Side-chain substitutions in a nanobody directed at a flagellar rod protein

The target is a flagellar basal body rod protein from Desulfovibrionaceae.

Target sequence: MSIDVNVQALGGFATAAAVTANNVANSNTPGFKQSRTEFETGPDGEGMRVGSIDVDNSPGPAIPASGLPEDGGPARLAPGLIEGSNTDIGTQMVDLGLVQNAYAANVAAVRTQDQLAGTVLDMIA

Starting nanobody, numbered sequentially along the chain: QVQLVESGGGSVQAGGSLRLSCAASGSTFILIAMGWFRQAPGKEREGVAALLPLTGSTYYADSVKGRFTVSLDNAKNTVYLQMNSLKPEDTALYYCAAKGHPVDNNRVSSPYTYWGQGTQVTVSA

In silico complex, binder last:
Amino acid sequence: MSIDVNVQALGGFATAAAVTANNVANSNTPGFKQSRTEFETGPDGEGMRVGSIDVDNSPGPAIPASGLPEDGGPARLAPGLIEGSNTDIGTQMVDLGLVQNAYAANVAAVRTQDQLAGTVLDMIA
Amino acid sequence: QVQLVESGGGSVQAGGSLRLSCAASGSTFILIAMGWFRQAPGKEREGVAALLPLTGSTYYADSVKGRFTVSLDNAKNTVYLQMNSLKPEDTALYYCAAKGHPVDNNRVSSPYTYWGQGTQVTVSA
Repeated sequence: MSIDVNVQALGGFATAAAVTANNVANSNTPGFKQSRTEFETGPDGEGMRVGSIDVDNSPGPAIPASGLPEDGGPARLAPGLIEGSNTDIGTQMVDLGLVQNAYAANVAAVRTQDQLAGTVLDMIA
Repeated sequence: QVQLVESGGGSVQAGGSLRLSCAASGSTFILIAMGWFRQAPGKEREGVAALLPLTGSTYYADSVKGRFTVSLDNAKNTVYLQMNSLKPEDTALYYCAAKGHPVDNNRVSSPYTYWGQGTQVTVSA
């Protein structure tokens, strides 16, 4: 049971890392709205799993539209200004580091209990 | 749509080497885990090797430890299985499997596992 909890957490932290990395990758994408991973308690109140991936629709900052077409792009906030990504890159970079560390800790726990490739391969399948 | 295409299979004499490739194509995709699986005639499919890209951790079935190496080339979206010191017992249809997040319109969706069609490996005594 305890090793199954660690494997369940691997899936959850991998999802969080993917979502956070995507937010960082789009920190300069005009109009981008960052997402966040919401966790929930796993079966029988043990462990964790992803409950949802939610979009944060808060407004992004006004940025210069220099180099962007007048047509076909995101709506302008004002002449020469367009909405930037609402990604808070400082927070996202910290969160990515924390998730990577939690992921690594769960990998180490699986290895300490002499869990073999079968456990990781079952997570794939 | 993500598609996995295996290549590199073939026939080799015992003691020889082969390198399998698994190339991902199609939609943008954030890889969580990758595994190589095999199925010999009359036997159940078994896991061979796995790779967790977030930490670089690799896992191997006991029967292939020390002989097989799994690796990832992020630039080519390609995963490799280097098979050395091949034995007749390694004869099987080898499948690539990848679990990851599809990305569409810069949005990350729930994880999904994709499978290749398989590539035959035959090892003569």

All structures and binding outcomes here are computed predictions, not laboratory measurements.

The first variant puts tyrosine in place of Arg107 in the binder's CDR3, where the arginine lies against target Val55. After this substitution, the binder is predicted to gain affinity over the starting design. The tyrosine keeps Val55, adds target Phe32 and hydrogen-bonds to the backbone of target Lys33. An aromatic ring with a polar tip probably suits this mixture of nonpolar side chains and exposed backbone. The variant becomes the current lead.

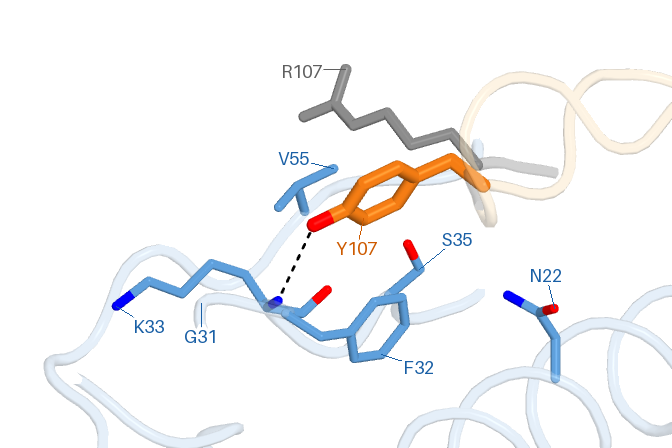
Tyrosine (orange) in place of binder Arg107 (gray), with target Phe32, Lys33 and Val55 (blue). In every panel, a dashed line is a polar contact in that particular model; the discussion ignores those that don't recur across predictions.

The next variant has phenylalanine in place of Leu54 in CDR2 and glycine in place of Ser109 in CDR3. The leucine contacts target Gln100 and Tyr103, while the serine grazes target Ile53. The modelled interaction is weakened. Phe54 reaches target Ala17 and Leu96 as well, and Gly109 remains marginal. The ring may fit poorly, or glycine may loosen the loop, but the two effects cannot be separated.

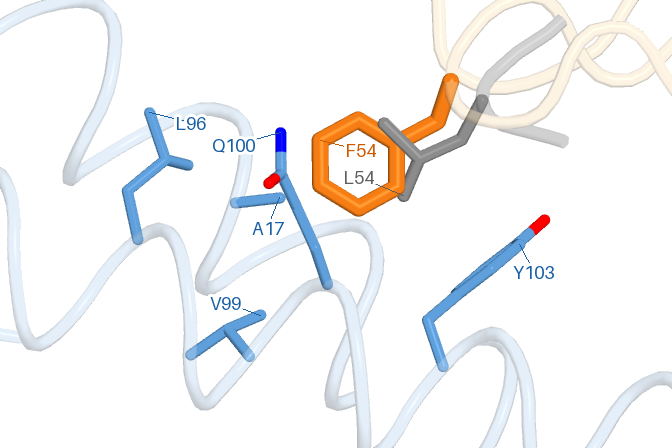
Phenylalanine in place of binder Leu54, with target Ala17, Leu96, Gln100 and Tyr103.

Methionine in place of Lys99 alters a CDR3 residue that hydrogen-bonds to the backbone of target Met123. There is reason to expect that binding is neither stronger nor weaker. The methionine rests against Met123, so nonpolar contact apparently offsets the lost hydrogen bond. The lead keeps its lysine.

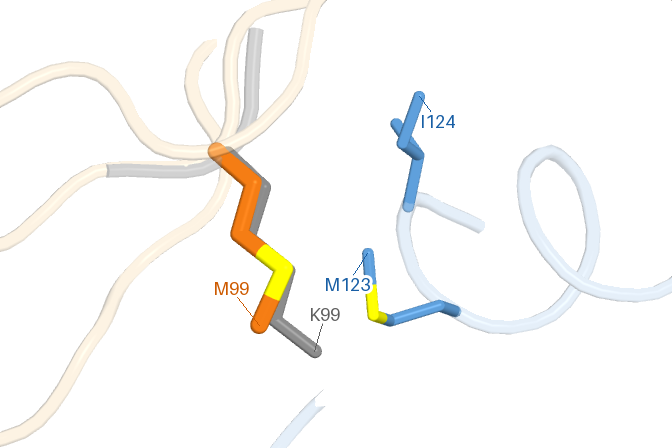
Methionine in place of binder Lys99, with target Met123 and Ile124.

Valine in place of Ile30 shortens a CDR1 side chain that meets target Ala18. The binder is predicted to lose affinity relative to the current lead. Valine still touches Ala18, but binder His101 loses that residue and binder Leu54 loses target Gln100. Isoleucine's extra carbon may help seat the neighboring loops, and it stays.

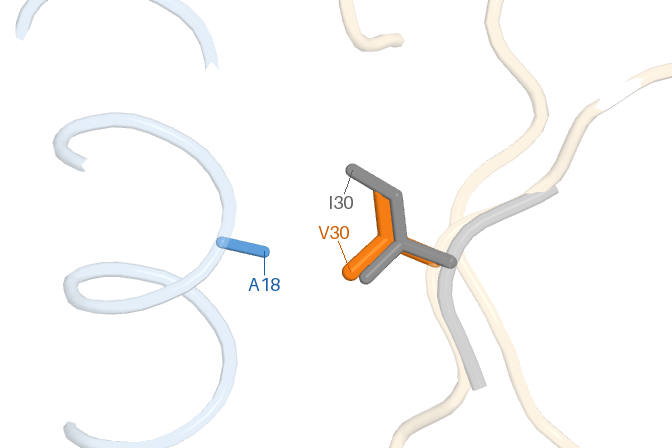
Valine in place of binder Ile30, with target Ala18.

With methionine in place of Ser110, a CDR3 residue that only brushes target Ile53, the computed interaction is strengthened. The methionine lies along target Val50, Gly51, Ser52 and Ile53. Elsewhere, binder Tyr59 gains target Arg111 and binder Leu54 loses target Gln100. A long, flexible, nonpolar chain probably covers a stretch of strand that serine cannot reach. This variant, carrying Tyr107 and Met110, becomes the current lead.

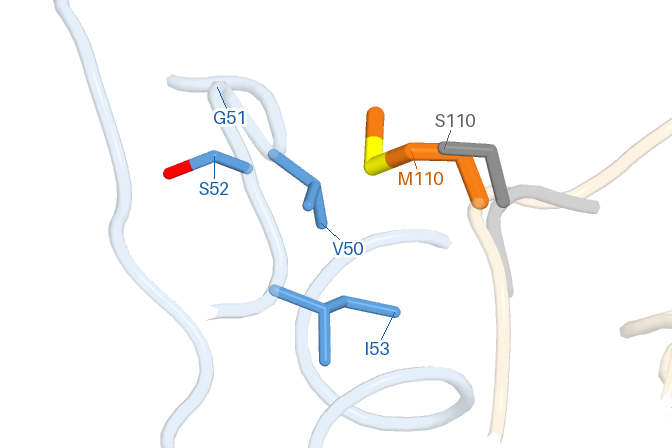
Methionine in place of binder Ser110, with target Val50, Gly51, Ser52 and Ile53.

Another variant has histidine in place of Tyr107 and threonine in place of Met110. The tyrosine engages target Phe32, Lys33 and Val55, and the methionine spans target Val50 to Ile53. Binding is expected to be much weaker. Both new residues make only glancing contact, His107 around target Lys33 and Val55, and Thr110 at Ile53. Shorter, more polar side chains seem to leave both patches uncovered, though the share due to each is unknown.

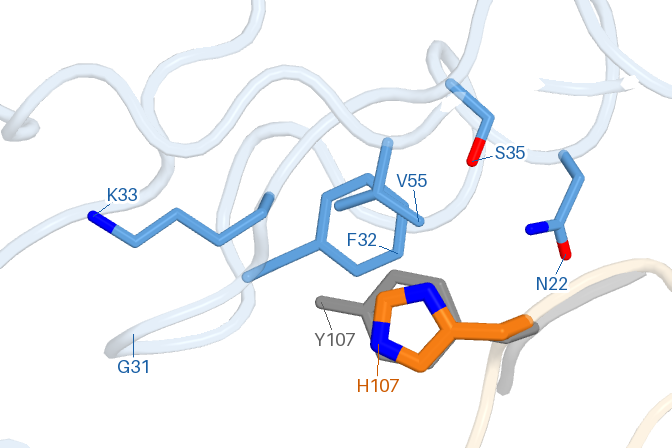
Histidine in place of binder Tyr107, with target Phe32, Lys33 and Val55.

In CDR2, valine in place of Ala50 is paired with arginine in place of Ser57. The alanine contacts target Leu121, and the serine sits at the fringe of target Val107 and Arg111. The binder is predicted to match the current lead in affinity. Its Val50 meets target Val120 instead, and Arg57 leans on target Val107 but brings positive charge near Arg111. Binder Phe37 and Trp115 lose target Ala125. Gains and costs may cancel, and neither substitution is retained.

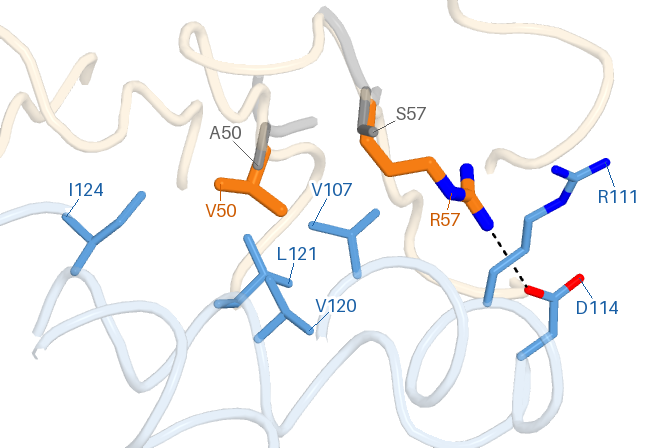
Valine in place of binder Ala50 and arginine in place of Ser57, with target Val107, Arg111, Val120 and Leu121.

Tryptophan in place of Ala97 comes with tyrosine in place of Val108, both in CDR3. The alanine lies just within reach of target Ile124, and the valine nestles against target Val19 and Asn22 on a helix. The predicted interaction is greatly weakened. No reliable bound arrangement emerges, so new contacts cannot be assigned. Either large ring could crowd the interface.

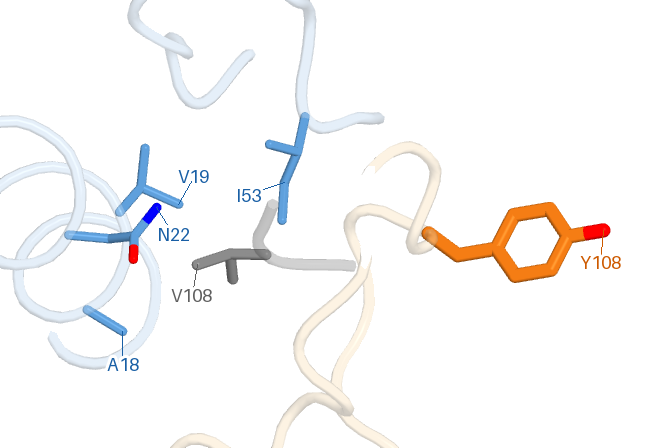
Tyrosine in place of binder Val108, overlaid on the earlier design's pose, with target Ala18, Val19, Asn22 and Ile53.

The next pair is valine in place of Thr58, a CDR2 residue skimming target Arg111, and leucine in place of Val108, beside target Val19 and Asn22. There is reason to expect much weaker binding. The binder again cannot be placed with confidence. Leucine preserves nonpolar character but changes length and branching, which may matter here, although the substitution at 58 could also contribute.

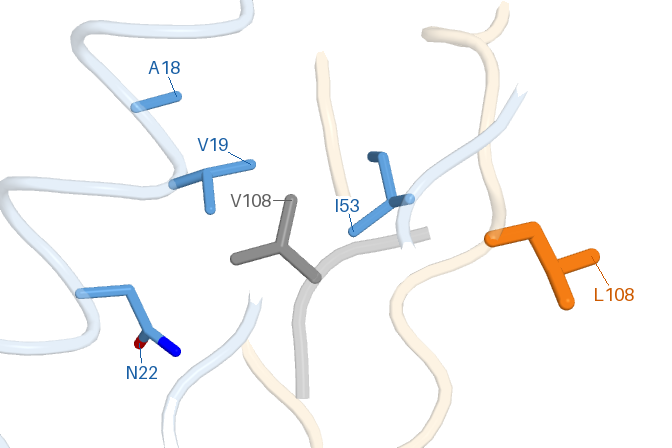
Leucine in place of binder Val108, overlaid on the earlier design's pose, with target Val19 and Asn22.

Alanine in place of Val108, on its own, trims the side chain facing target Val19 and Asn22. A large loss of affinity is predicted, with no dependable model of the complex. Valine's methyl groups probably fill a space that helps anchor CDR3.

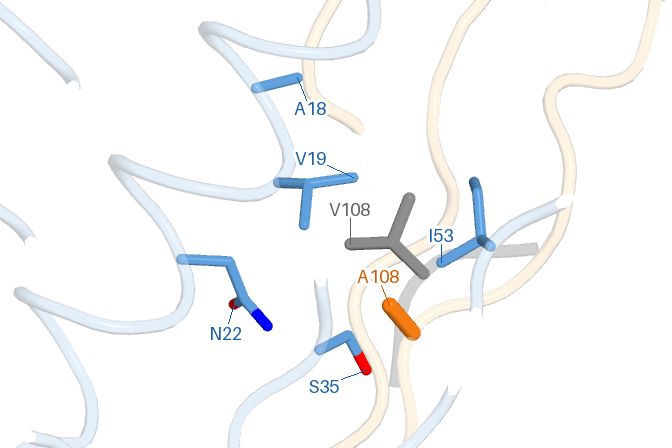
Alanine in place of binder Val108, with target Val19, Asn22 and Ile53.

Leucine in place of Ala33, a CDR1 residue against target Ile124, is combined with threonine in place of Val108, against target Val19 and Asn22. The computed interaction is greatly weakened, and the binder's placement is uncertain. Threonine resembles valine in shape but may put a hydroxyl where a methyl is preferred. Crowding by Leu33 is also possible.

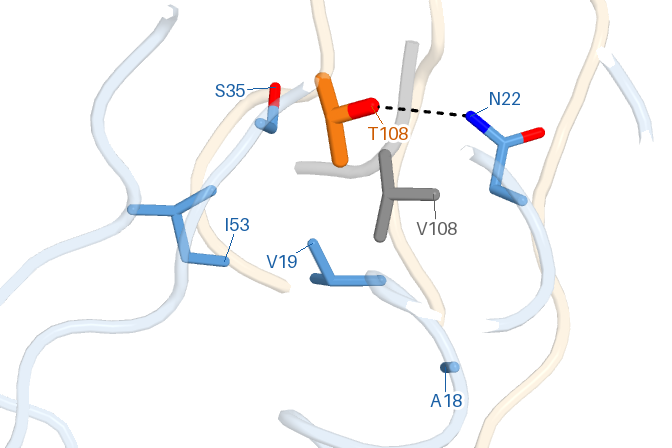
Threonine in place of binder Val108, with target Val19, Asn22 and Ile53.

Tyrosine in place of Val108 now appears alone, again at the contact with target Val19 and Asn22. Binding is expected to be much weaker. The ring touches target Val19, Ser35 and Ile53 and hydrogen-bonds to Asn22. However, binder Asn106 loses its backbone hydrogen bond to Asn22, and binder Asp62 approaches the like-charged target Asp114. The ring seems to fit only by shifting the binder. With both alanine and tyrosine disfavored, the site appears to need a close match in size, and the lead keeps valine.

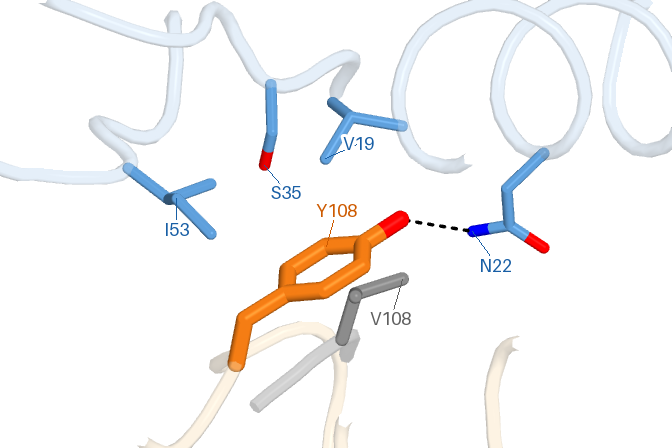
Tyrosine in place of binder Val108, with the old binder overlaid on the new pose, near target Val19, Asn22, Ser35 and Ile53.

Tryptophan in place of Thr55 enlarges a CDR2 residue that contacts target Tyr103. The binder is predicted to lose affinity. The indole adds target Ala14 and Ala17, but binder Leu54 loses Tyr103 and binder His101 loses target Ala18. A broad, rigid ring may disturb its neighbors as it settles between the target's helices.

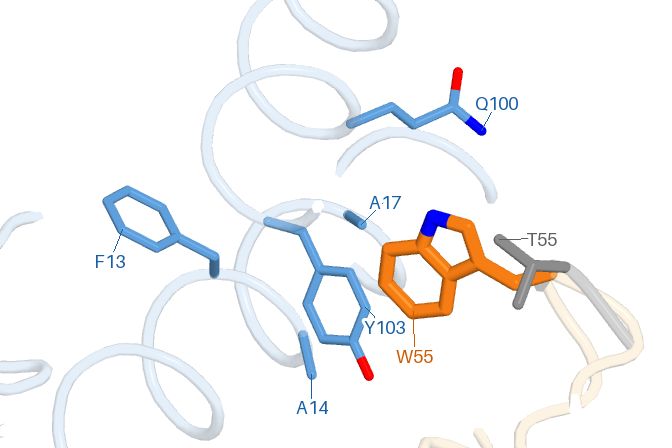
Tryptophan in place of binder Thr55, with the old binder overlaid on the new pose, near target Ala14, Ala17 and Tyr103.

Methionine in place of Thr55 is joined by leucine in place of His101 in CDR3. The threonine meets target Tyr103, while the histidine contacts target Thr15 and Ala18 and hydrogen-bonds to Thr15. The modelled interaction is greatly strengthened. Met55 reaches target Ala14, Gln100 and Tyr103, and Leu101 rests on Thr15 without a hydrogen bond. Binder Ile30 gains target Asn22, and binder Ile32 gains Thr15. Methionine may bend into a space that tryptophan strains, and leucine may let CDR1 settle closer, but neither can be credited alone. Both join Tyr107 and Met110 in the current lead.

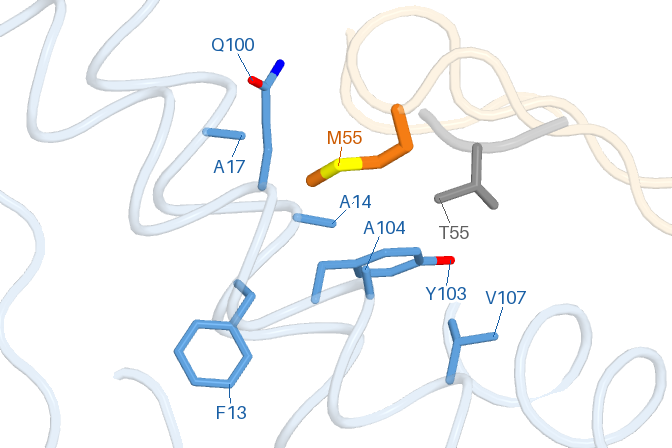
Methionine in place of binder Thr55, with target Ala14, Gln100 and Tyr103.

Tyrosine in place of Leu101 changes the residue resting on target Thr15. There is reason to expect much weaker binding. The tyrosine hydrogen-bonds to both the side chain and backbone of Thr15 and touches target Ala18, yet binder Ile32 and Pro111 lose Thr15, and binder Asn106 loses a hydrogen bond to the target Lys33 backbone. A compact nonpolar residue probably preserves surrounding contacts that are worth more than the new bonds.

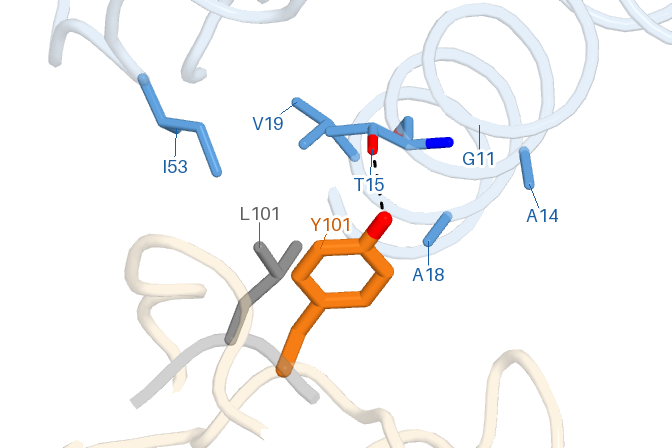
Tyrosine in place of binder Leu101, with target Thr15 and Ala18.

After substitution of glutamate in place of Met110, which covers target Val50 through Ile53, the binder is predicted to lose affinity. Glutamate keeps Ser52 and Ile53 and hydrogen-bonds to the Ile53 backbone, but gives up Val50 and Gly51. As the comparison with serine suggests, this strand seems to reward extended nonpolar coverage.

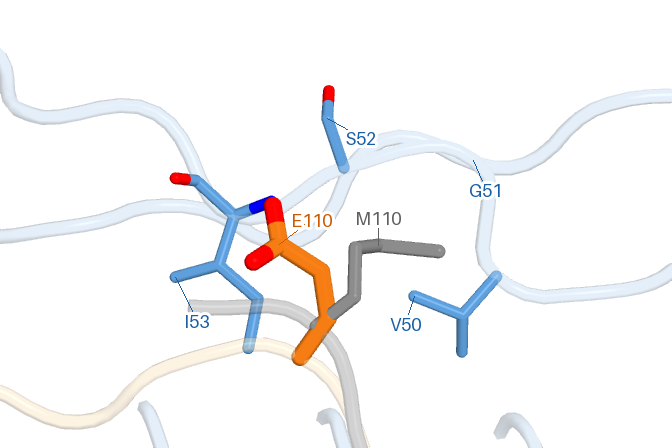
Glutamate in place of binder Met110, with target Val50, Gly51, Ser52 and Ile53.

Another variant has leucine in place of Lys99 and threonine in place of Val108. In the current lead, the lysine hydrogen-bonds to the target Met123 backbone and contacts Ile124, while the valine now lies against target Ile53. The computed interaction is greatly weakened. Leu99 scarcely reaches its partners, Thr108 meets target Asn22 instead, and binder Leu54 loses target Ala18, Ala21 and its backbone hydrogen bond to Gln100. The sensitivity of position 108 makes threonine a plausible cause, but leucine's shorter reach may also count.

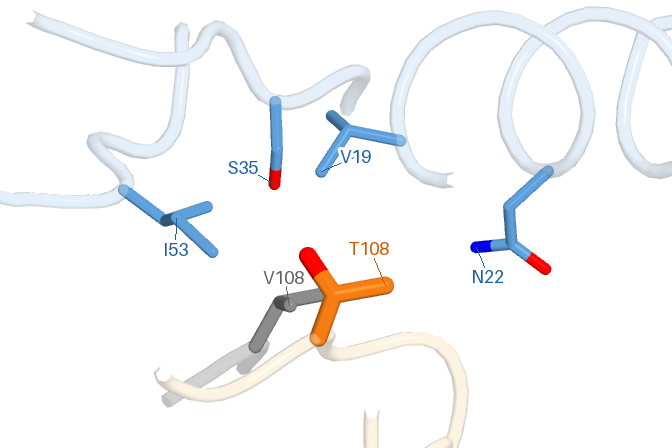
Threonine in place of binder Val108, with target Val19, Asn22 and Ile53.

Glutamate in place of Ser109 alters a residue at the edge of target Ile53. Binding is expected to be weaker. Glutamate makes equally little contact, while farther away binder Ile30 loses target Asn22 and binder Leu54 loses target Ala18. The local contacts do not explain the result, and serine stays.

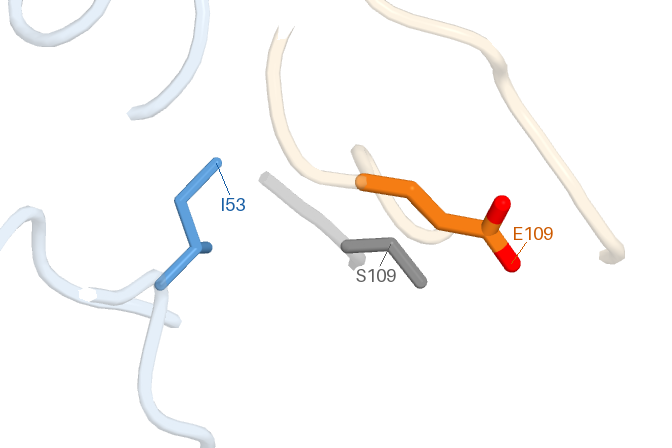
Glutamate in place of binder Ser109, with target Ile53.

The best design overall carries methionine in place of Thr55, leucine in place of His101, tyrosine in place of Arg107 and methionine in place of Ser110. It is predicted to bind much more strongly than the starting nanobody, with a confidently modelled interface.

Final sequence: QVQLVESGGGSVQAGGSLRLSCAASGSTFILIAMGWFRQAPGKEREGVAALLPLMGSTYYADSVKGRFTVSLDNAKNTVYLQMNSLKPEDTALYYCAAKGLPVDNNYVSMPYTYWGQGTQVTVSA

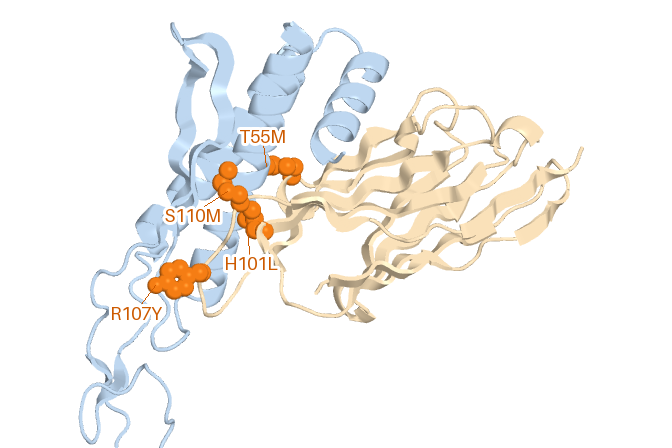
The final complex, with the target in pale blue, the binder in pale orange and the substituted side chains as orange spheres.

The predictions favor a largely nonpolar binder surface, closely matched in shape. Against the target's helices, they favor isoleucine at binder position 30, on Ala18 and Asn22, and leucine at 54, on Ala17, Ala18 and Ala21. They also favor, as a pair, flexible methionine at 55, between Ala14 and Tyr103, and compact leucine at 101, on Thr15. Along the target's strands, they favor tyrosine at 107, on Val55, and methionine at 110, across Val50 to Ile53. Valine at 108 appears especially important, since every variant that replaces it has much lower predicted affinity. Binder Ala33, Phe37, Ala50, Lys99, Thr113 and Trp115 hold the target's C-terminal end, and position 99 tolerates methionine as well as lysine.

The predictions disfavor bulky rings at binder positions 55, 101 and 108, shorter side chains at 30 and 108, and glutamate at 109 or 110. On this target, an added hydrogen bond or contact is unlikely to help if it costs the close fit of the residues around it.